The target was N-acetyltransferase GCN5 from Bifidobacterium psychraerophilum.

Target sequence: MGSNRTERLLLSRPTVDDLDVVHKLHADPRVWTHLPQGRHTSLEESRSMLKGWITDWDHEGIGYWIIRDLNEAFVGVGGIRMRHGCWNIYYRLAPEQWHHGYATEIARKALSTAHSLHPNMPVIINVLERNTASVRVAAHLGLLLVARDEDGSAANAERCIYADRPVEQSLVDAFLS

Starting minibinder sequence: MTDAEIIERLFDYLRENFPQVIPAESLEYSREVFTSAPDLELVRERLALNVEYFARLAAREAAAAR

This is the structural model for those sequences.
Amino acid sequence: MGSNRTERLLLSRPTVDDLDVVHKLHADPRVWTHLPQGRHTSLEESRSMLKGWITDWDHEGIGYWIIRDLNEAFVGVGGIRMRHGCWNIYYRLAPEQWHHGYATEIARKALSTAHSLHPNMPVIINVLERNTASVRVAAHLGLLLVARDEDGSAANAERCIYADRPVEQSLVDAFLS
Amino acid sequence: MTDAEIIERLFDYLRENFPQVIPAESLEYSREVFTSAPDLELVRERLALNVEYFARLAAREAAAAR
């Protein structure tokens, strides 16, 4: 169903052996410029997150990928995850791998995988408005803005929900809470 | 004007004015999915948010091209 590659990337399900690359990525302040308080400050925080990703695969047969280039150099993580009855797209790339169009390539693969698995289930991405690179990725995939948090604090920073179809307000509220 | 007529005009407007922001194929797929939904008032409300959003992305595209 979901293939294990894109044009330039190799996609694999996460294992406990991926902890070090996942932690290095999520502890890097450069990947948290838009949301500094999200940065992981302990290995245990990353281990807990990785365990959740592995559990998703065990239960759903799909989840976020560990992503490497064709030379097997680490690129990042990303894919789809079931959240609130929807597919949620996520990706995070190592700073050394930015500016190659990989985010769009990963997100497009995530979107097509979601459509292949459950074509009627909404696919969403939750993005801070100031993360203009991710906003552009959503637009290139044809995801439309379906909600924004107009009363956001600095911590919420005007979160925007983009989706491939209309979603009910109760779902929007769950993602913005 | 009905919600259906407004929605069609909004999709036409986005297609005509922001081809640099969203591929036409992607927008037409979104049109098909959104217009098939049962609650057209909700669709109209969601879609209207996209006029400002696309305008901001188009401005960024123009700035990056310089």

All structures and binding outcomes described here were computed, not measured by experiment.

The first candidate introduced V33A, E52A and Y53F into the starting binder, which served as the reference. V33 had rested against target R165, E52 had grazed target R148, and Y53 had lain against target V135, L145 and Y162, hydrogen-bonding to the V135 backbone. Against the reference, the candidate was predicted to tie, and it was set aside. A33 still reached R165, A52 made no lasting contact, and F53 kept V135 and Y162. The tyrosine's hydrogen bond appeared dispensable, unless the other mutations had offset its loss.

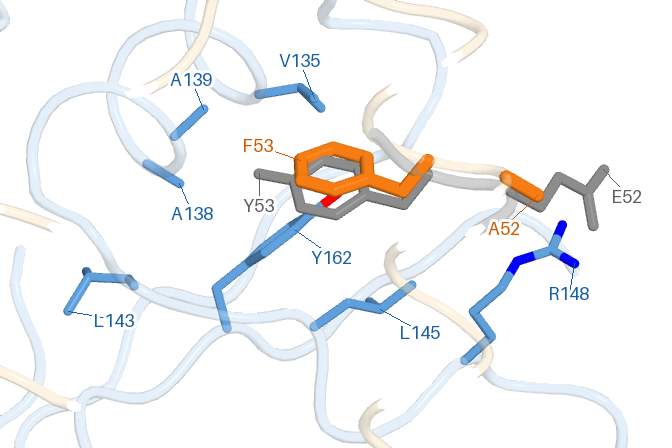
Binder mutations Y53F and E52A near target V135, L145, R148 and Y162, with old side chains gray, new ones orange and target residues blue. Throughout, dashed lines are the polar contacts of just the one model drawn; only those that persist from model to model count as bonds in the text.

The second candidate combined Y29L, F34L and N50P. Y29 had touched target H115, F34 had covered target L144, V146 and D164 through P166, and N50 had met target L144 and L145, hydrogen-bonding to the L145 backbone. Predicted binding was greatly reduced, and no reliable bound arrangement emerged. Proline lacks the amide hydrogen that a helix needs, so N50P may have distorted the binder's third helix, although the loss of the aromatic rings could also have mattered.

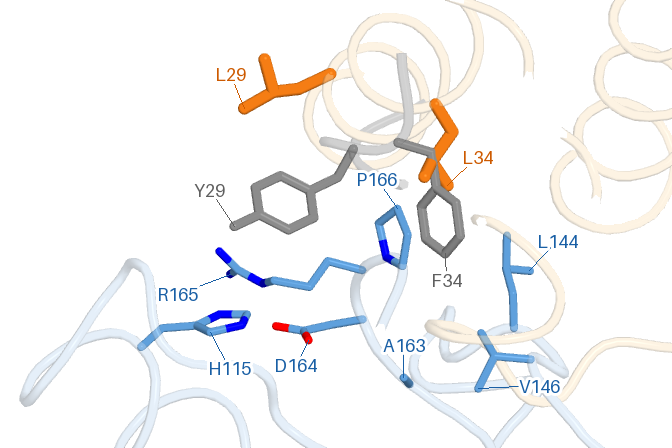
F34L and Y29L, overlaid on the reference's pose, near target H115, L144 and P166.

Next, N50P was paired with Y53N, changing the binder residues that hydrogen-bonded to the backbones of target L145 and V135. This binder was predicted to be far looser than the reference and could not be placed with confidence. The recurring proline was a plausible cause, but asparagine also offered much less surface than the ring it replaced.

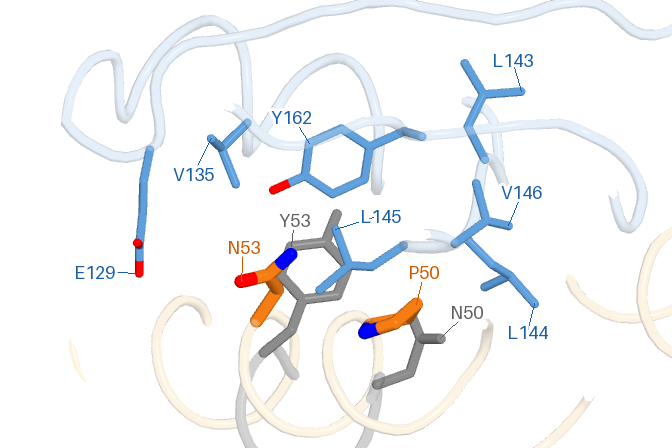
Y53N and N50P, overlaid on the reference's pose, near target V135, L145 and Y162.

Y53H was then tested alone, replacing the tyrosine that lay against target V135, L145 and Y162. Relative to the reference, predicted binding improved, and this candidate became the new reference. H53 gave up V135 but stayed against L145 and Y162 and formed a hydrogen bond to Y162. A compact ring with polar nitrogens probably suited this spot because it could both pack and pair with the target's tyrosine.

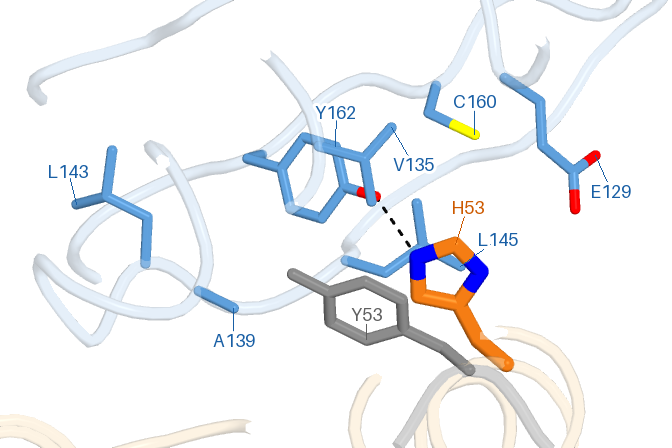
Y53H among target V135, L145 and Y162.

The fifth candidate carried S26T and L49N. In the reference, S26 hydrogen-bonded to the backbone of target H140, and L49 leaned on target V146. Modelled engagement of the target waned. T26 touched G142 without the hydrogen bond, N49 only brushed L145, and binder S30 lost contact with target L144. Placing a polar amide beside a hydrophobic strand may have been costly, but the effects of the two mutations could not be separated.

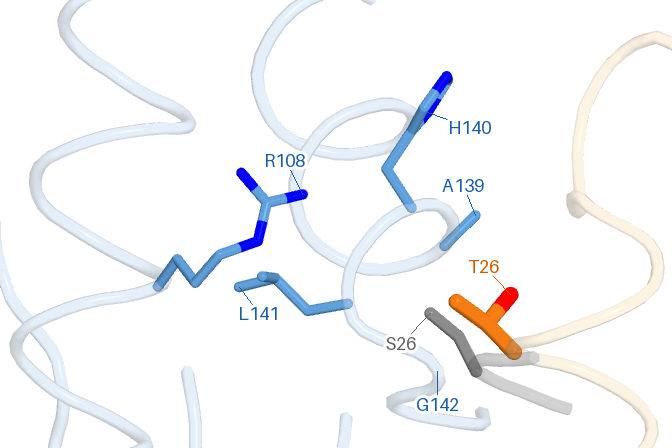
S26T beside target H140 and G142.

S30W replaced a serine in the binder's second helix that hydrogen-bonded to the backbone of target G142 and touched L144. Against the reference, it was predicted to lose by a wide margin. W30 kept a hydrogen bond to G142 and spread over target L143, L144 and A163 through P166. However, binder F11 lost target L144, V33 shifted from R165 to P166, and F34 lost D164. The bulky indole seemed to gain its contacts by displacing its neighbors.

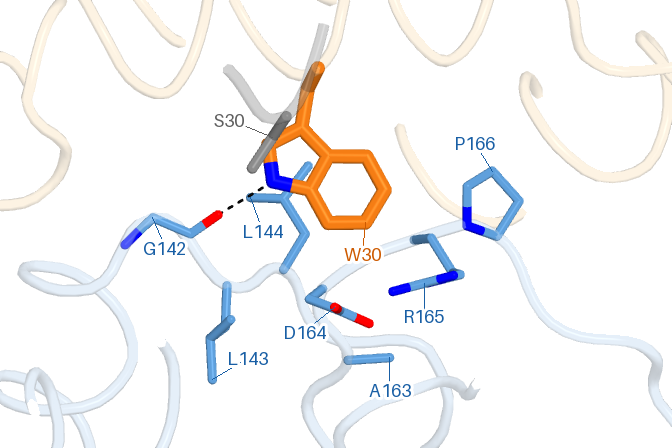
S30W near target G142, L144 and A163 through P166.

S26A and F34Y came next. S26 had hydrogen-bonded to the backbone of target H140, while F34 had lain against target L144, D164, R165 and P166. Binding was predicted to improve, and both mutations were carried into the new reference. A26 rested on H140 without a hydrogen bond. Y34 preserved the ring's packing and added hydrogen bonds to the backbones of A163 and R165. Its hydroxyl offered an attractive explanation, since loops often expose unpaired backbone groups, though F34Y was never tested alone.

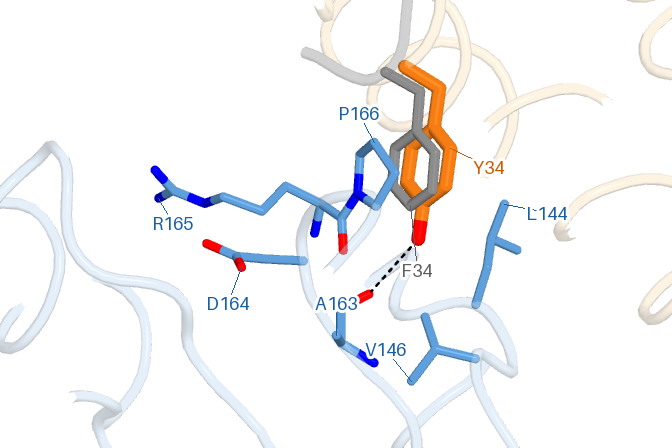
F34Y against target L144 and A163 through P166.

The eighth candidate combined H53I with R56Y. H53 had been nestled among target E129, L145 and Y162, hydrogen-bonding to the last, and R56 had formed a salt bridge with E129 while lying against the similarly charged target R148. The binder was expected to be much looser than the reference, and its position on the target was uncertain. Isoleucine could not supply the hydrogen bond, nor tyrosine the positive charge, and either loss may have contributed.

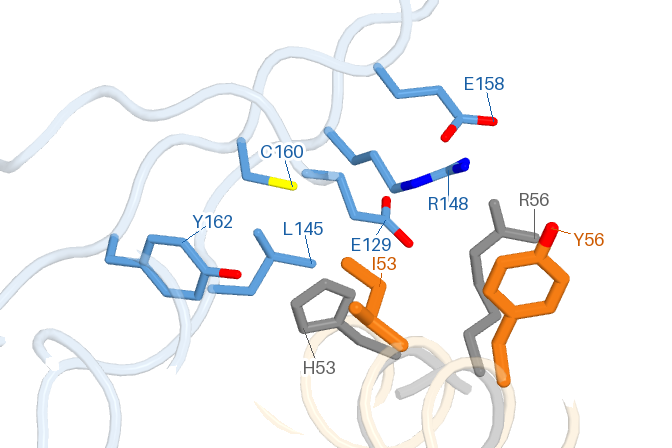
H53I and R56Y, overlaid on the reference's pose, near target E129, R148 and Y162.

Y34L and H53L put leucines in place of the ring bonded to the backbones of target A163 and R165 and the ring bonded to target Y162. Predicted binding deteriorated sharply, leaving no dependable model of the complex. Leucine is hydrophobic but has neither a flat face nor a polar group, which suggested that hydrophobicity was not enough at one or both sites.

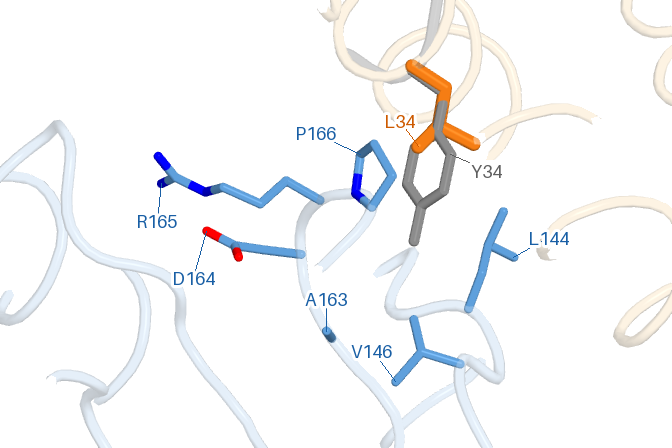
Y34L, overlaid on the reference's pose, near target L144, A163 and R165.

The tenth candidate carried R46W and L57Q. R46 had run along target V146, hydrogen-bonding to Q169 and the V167 backbone, and L57 had rested on target V135. Computed engagement of the target fell steeply, with no convincing bound pose. A rigid indole may have fitted poorly where a flexible polar chain had reached the backbone, and glutamine may have been a poor partner for the valine.

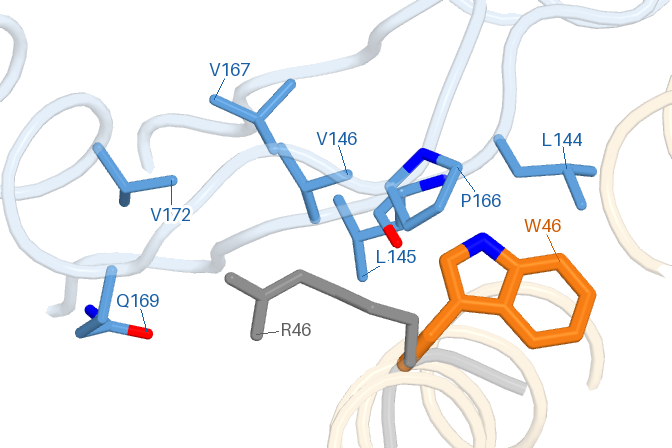
R46W, overlaid on the reference's pose, near target V146, V167 and Q169.

S30G and L57N changed the serine against target G142 and L144 and the leucine on target V135. Against the reference, the pair was predicted to lose heavily. G30 lacked the hydrogen bond to G142 and scarcely reached L144, while N57 touched T132 and V135. Nearby contacts rearranged, with binder F11 leaving target L144 and P23 moving from H140 to A139. Both new residues favor helices less than their predecessors, which may have compounded the missing bond.

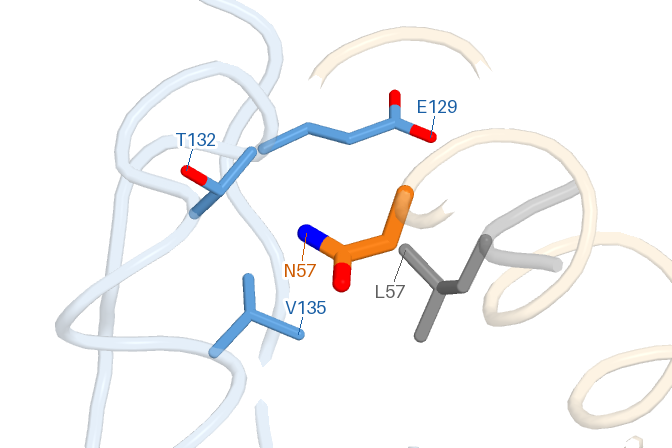
L57N near target T132 and V135.

L57P, tested alone, replaced the same leucine on target V135. Predicted binding was much reduced. P57 made no persistent contact, and the changes spread: binder I22 lost target A139, S30 lost L144, and Y34 lost its hydrogen bond to A163. Besides removing a hydrophobic contact, proline probably disturbed the third helix enough to alter how the whole binder sat.

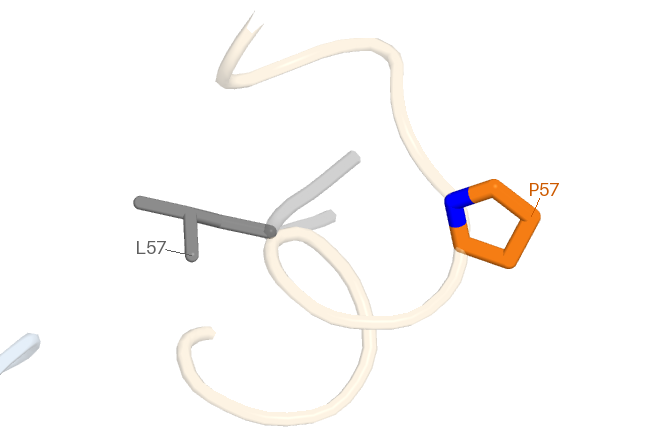
L57P, with the reference binder overlaid on the new pose and no target residue close enough to be drawn.

The thirteenth candidate combined F54Y and R60A. F54 had only skimmed target L144, whereas R60 had held target E129 through packing, a salt bridge and a backbone hydrogen bond. The binder was predicted to be far looser than the reference. Y54 reached target A139, A60 had no stable partner, and binder I22 lost A139. Releasing E129 was a reasonable explanation, although the tyrosine might also have crowded I22.

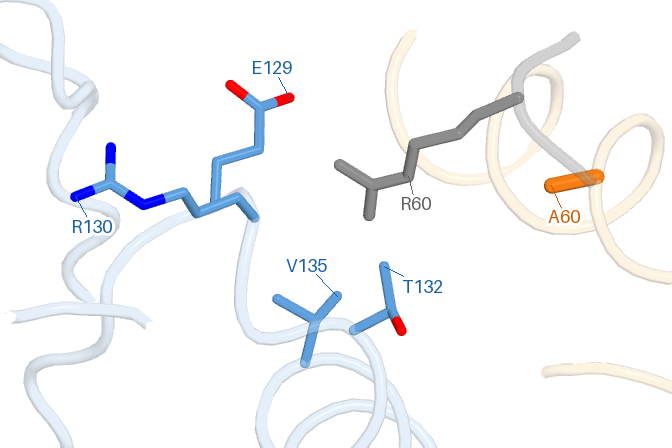
R60A near target E129 and T132.

Y29W, Y34D and N50M followed. Y29 had made glancing contact with target H115, Y34 had covered target L144 and the loop from A163 to P166, and N50 had hydrogen-bonded to the backbone of target L145. Relative to the reference, predicted binding deteriorated severely, and no trustworthy pose was found. Aspartate would have brought a negative charge close to target D164, and methionine could not have reproduced the amide's hydrogen bond, but no single cause was isolated.

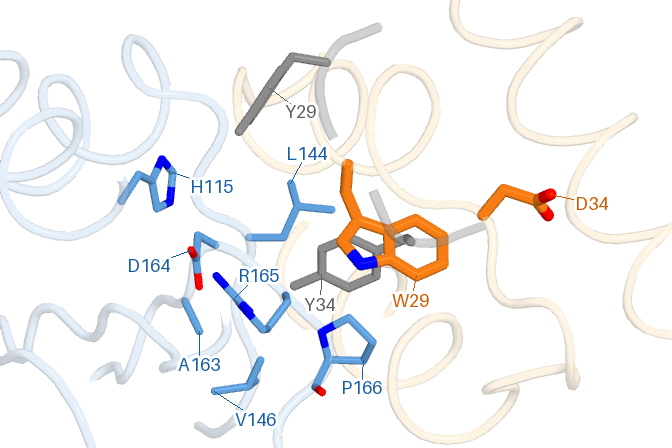
Y34D and Y29W, overlaid on the reference's pose, near target H115, L144 and D164.

L42P, L49S and H53N all fell in the binder's third helix. L42 had touched target P166 and E168, L49 had covered target L145 and V146, and H53 had met target E129, L145 and Y162. Modelled engagement weakened greatly, and the binder had no well-defined placement. The smaller polar residues presumably covered the target's hydrophobic strand poorly, while proline may have strained the helix.

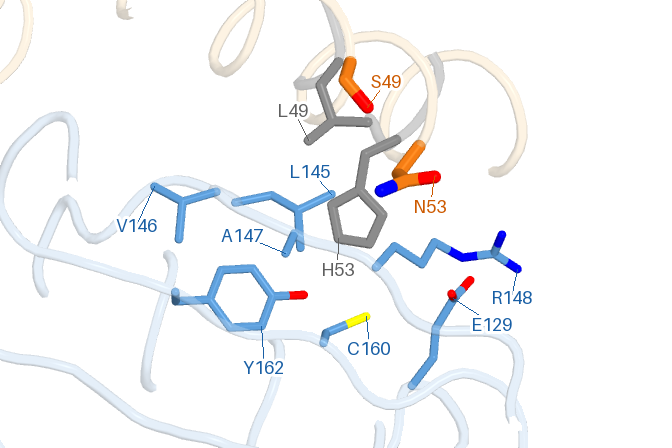
H53N and L49S, overlaid on the reference's pose, near target L145, V146 and Y162.

The sixteenth candidate paired L42E with F54L, changing the leucine against target P166 and E168 and the phenylalanine at the edge of target L144. Against the reference, it was predicted to lose by a large margin. Neither new residue held a steady contact, and binder Y34 lost its hydrogen bonds to the target backbone. Glutamate may have been repelled by E168. F54 might also have supported the binder's own fold, a role that its sparse target contact would not reveal.

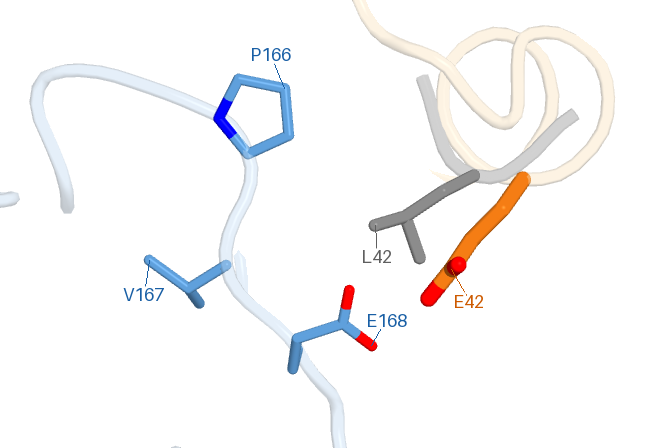
L42E near target P166 and E168.

A26S, V33I and R46Q were made together. A26 had rested on target H140 and V33 on target R165, while R46 had packed along target V146 and hydrogen-bonded to V167 and Q169. Predicted binding improved, and this candidate became the reference. The restored S26 again hydrogen-bonded to the H140 backbone, I33 stayed on R165, and Q46 kept V146 and the V167 backbone bond but not Q169. Binder R60 lost its salt bridge to target E129, so that pairing appeared nonessential. The regained hydrogen bond may have helped, but the contacts did not settle which mutation was responsible.

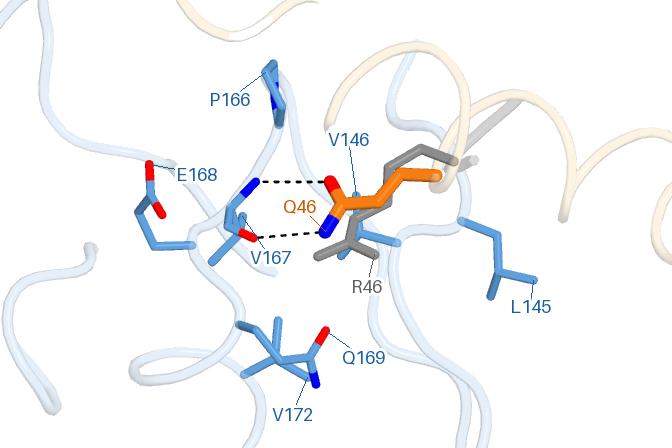
R46Q near target V146, V167 and Q169.

V21Y and S30Y replaced a loop valine that just reached target A139 and the serine bonded to the backbone of target G142. The binder was predicted to be much looser than the reference. Y21 only grazed A139 and H140, and Y30 lay against G142 and D164 without the hydrogen bond. Binder F11 lost target L144, and S26 lost its bond to H140. As with tryptophan, a large ring at position 30 probably disrupted its surroundings, though V21Y may have contributed.

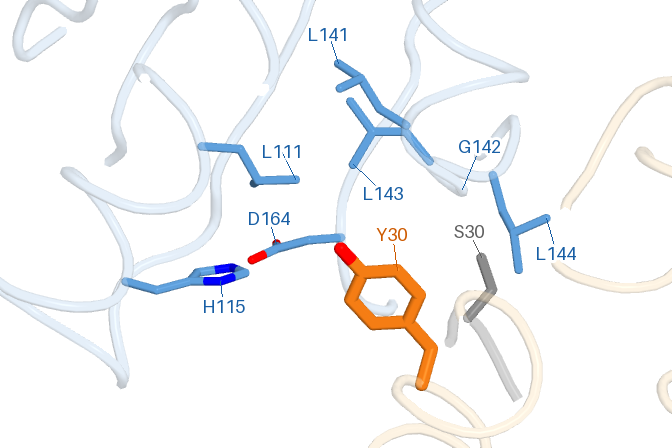
S30Y near target G142, L144 and D164.

The best design overall was the seventeenth candidate, which differed from the start by V33I, F34Y, R46Q and Y53H. It had a confidently modelled interface and was predicted to bind far better than the starting binder.

Final sequence: MTDAEIIERLFDYLRENFPQVIPAESLEYSREIYTSAPDLELVREQLALNVEHFARLAAREAAAAR

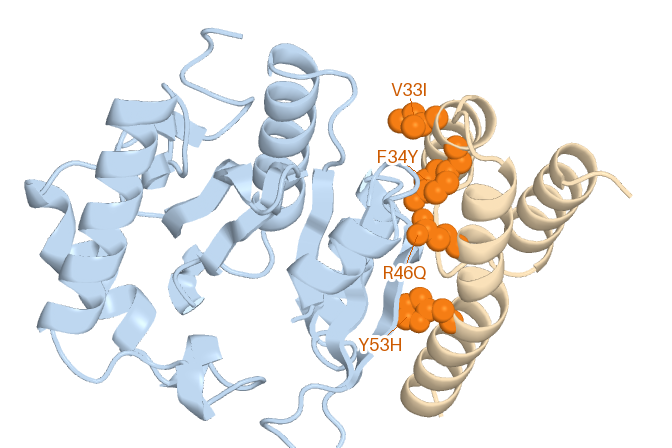
The whole final complex, with the target pale blue, the binder pale orange and side chains that differ from the start shown as orange spheres.

The predictions favored a binder that covered the target's hydrophobic strand at L144 through V146 while hydrogen-bonding to exposed backbone on and around it. The clearest preferences, each supported by a lone mutation, were histidine over tyrosine at binder position 53, beside target Y162, serine over tryptophan at 30, beside target G142, and leucine over proline at 57, on target V135.

Evidence from combined mutations favored tyrosine at binder position 34, against target L144 and the A163 to P166 loop, with isoleucine at 33 on target R165. Small or slender polar side chains suited the other backbone sites: S26 at target H140, Q46 at V167 and N50 at L145. The favored designs also kept binder leucines at 42 and 49, against target P166 and V146, and arginines at 56 and 60 near target E129.

The predictions argued against proline in the third helix, bulky rings or glycine at 30, and loss of the rings at 34 and 53. More tentatively, they disfavored polar replacements for the interface leucines and acidic side chains near target D164 or E168. Added contacts were of little predicted value when they displaced those of neighboring residues.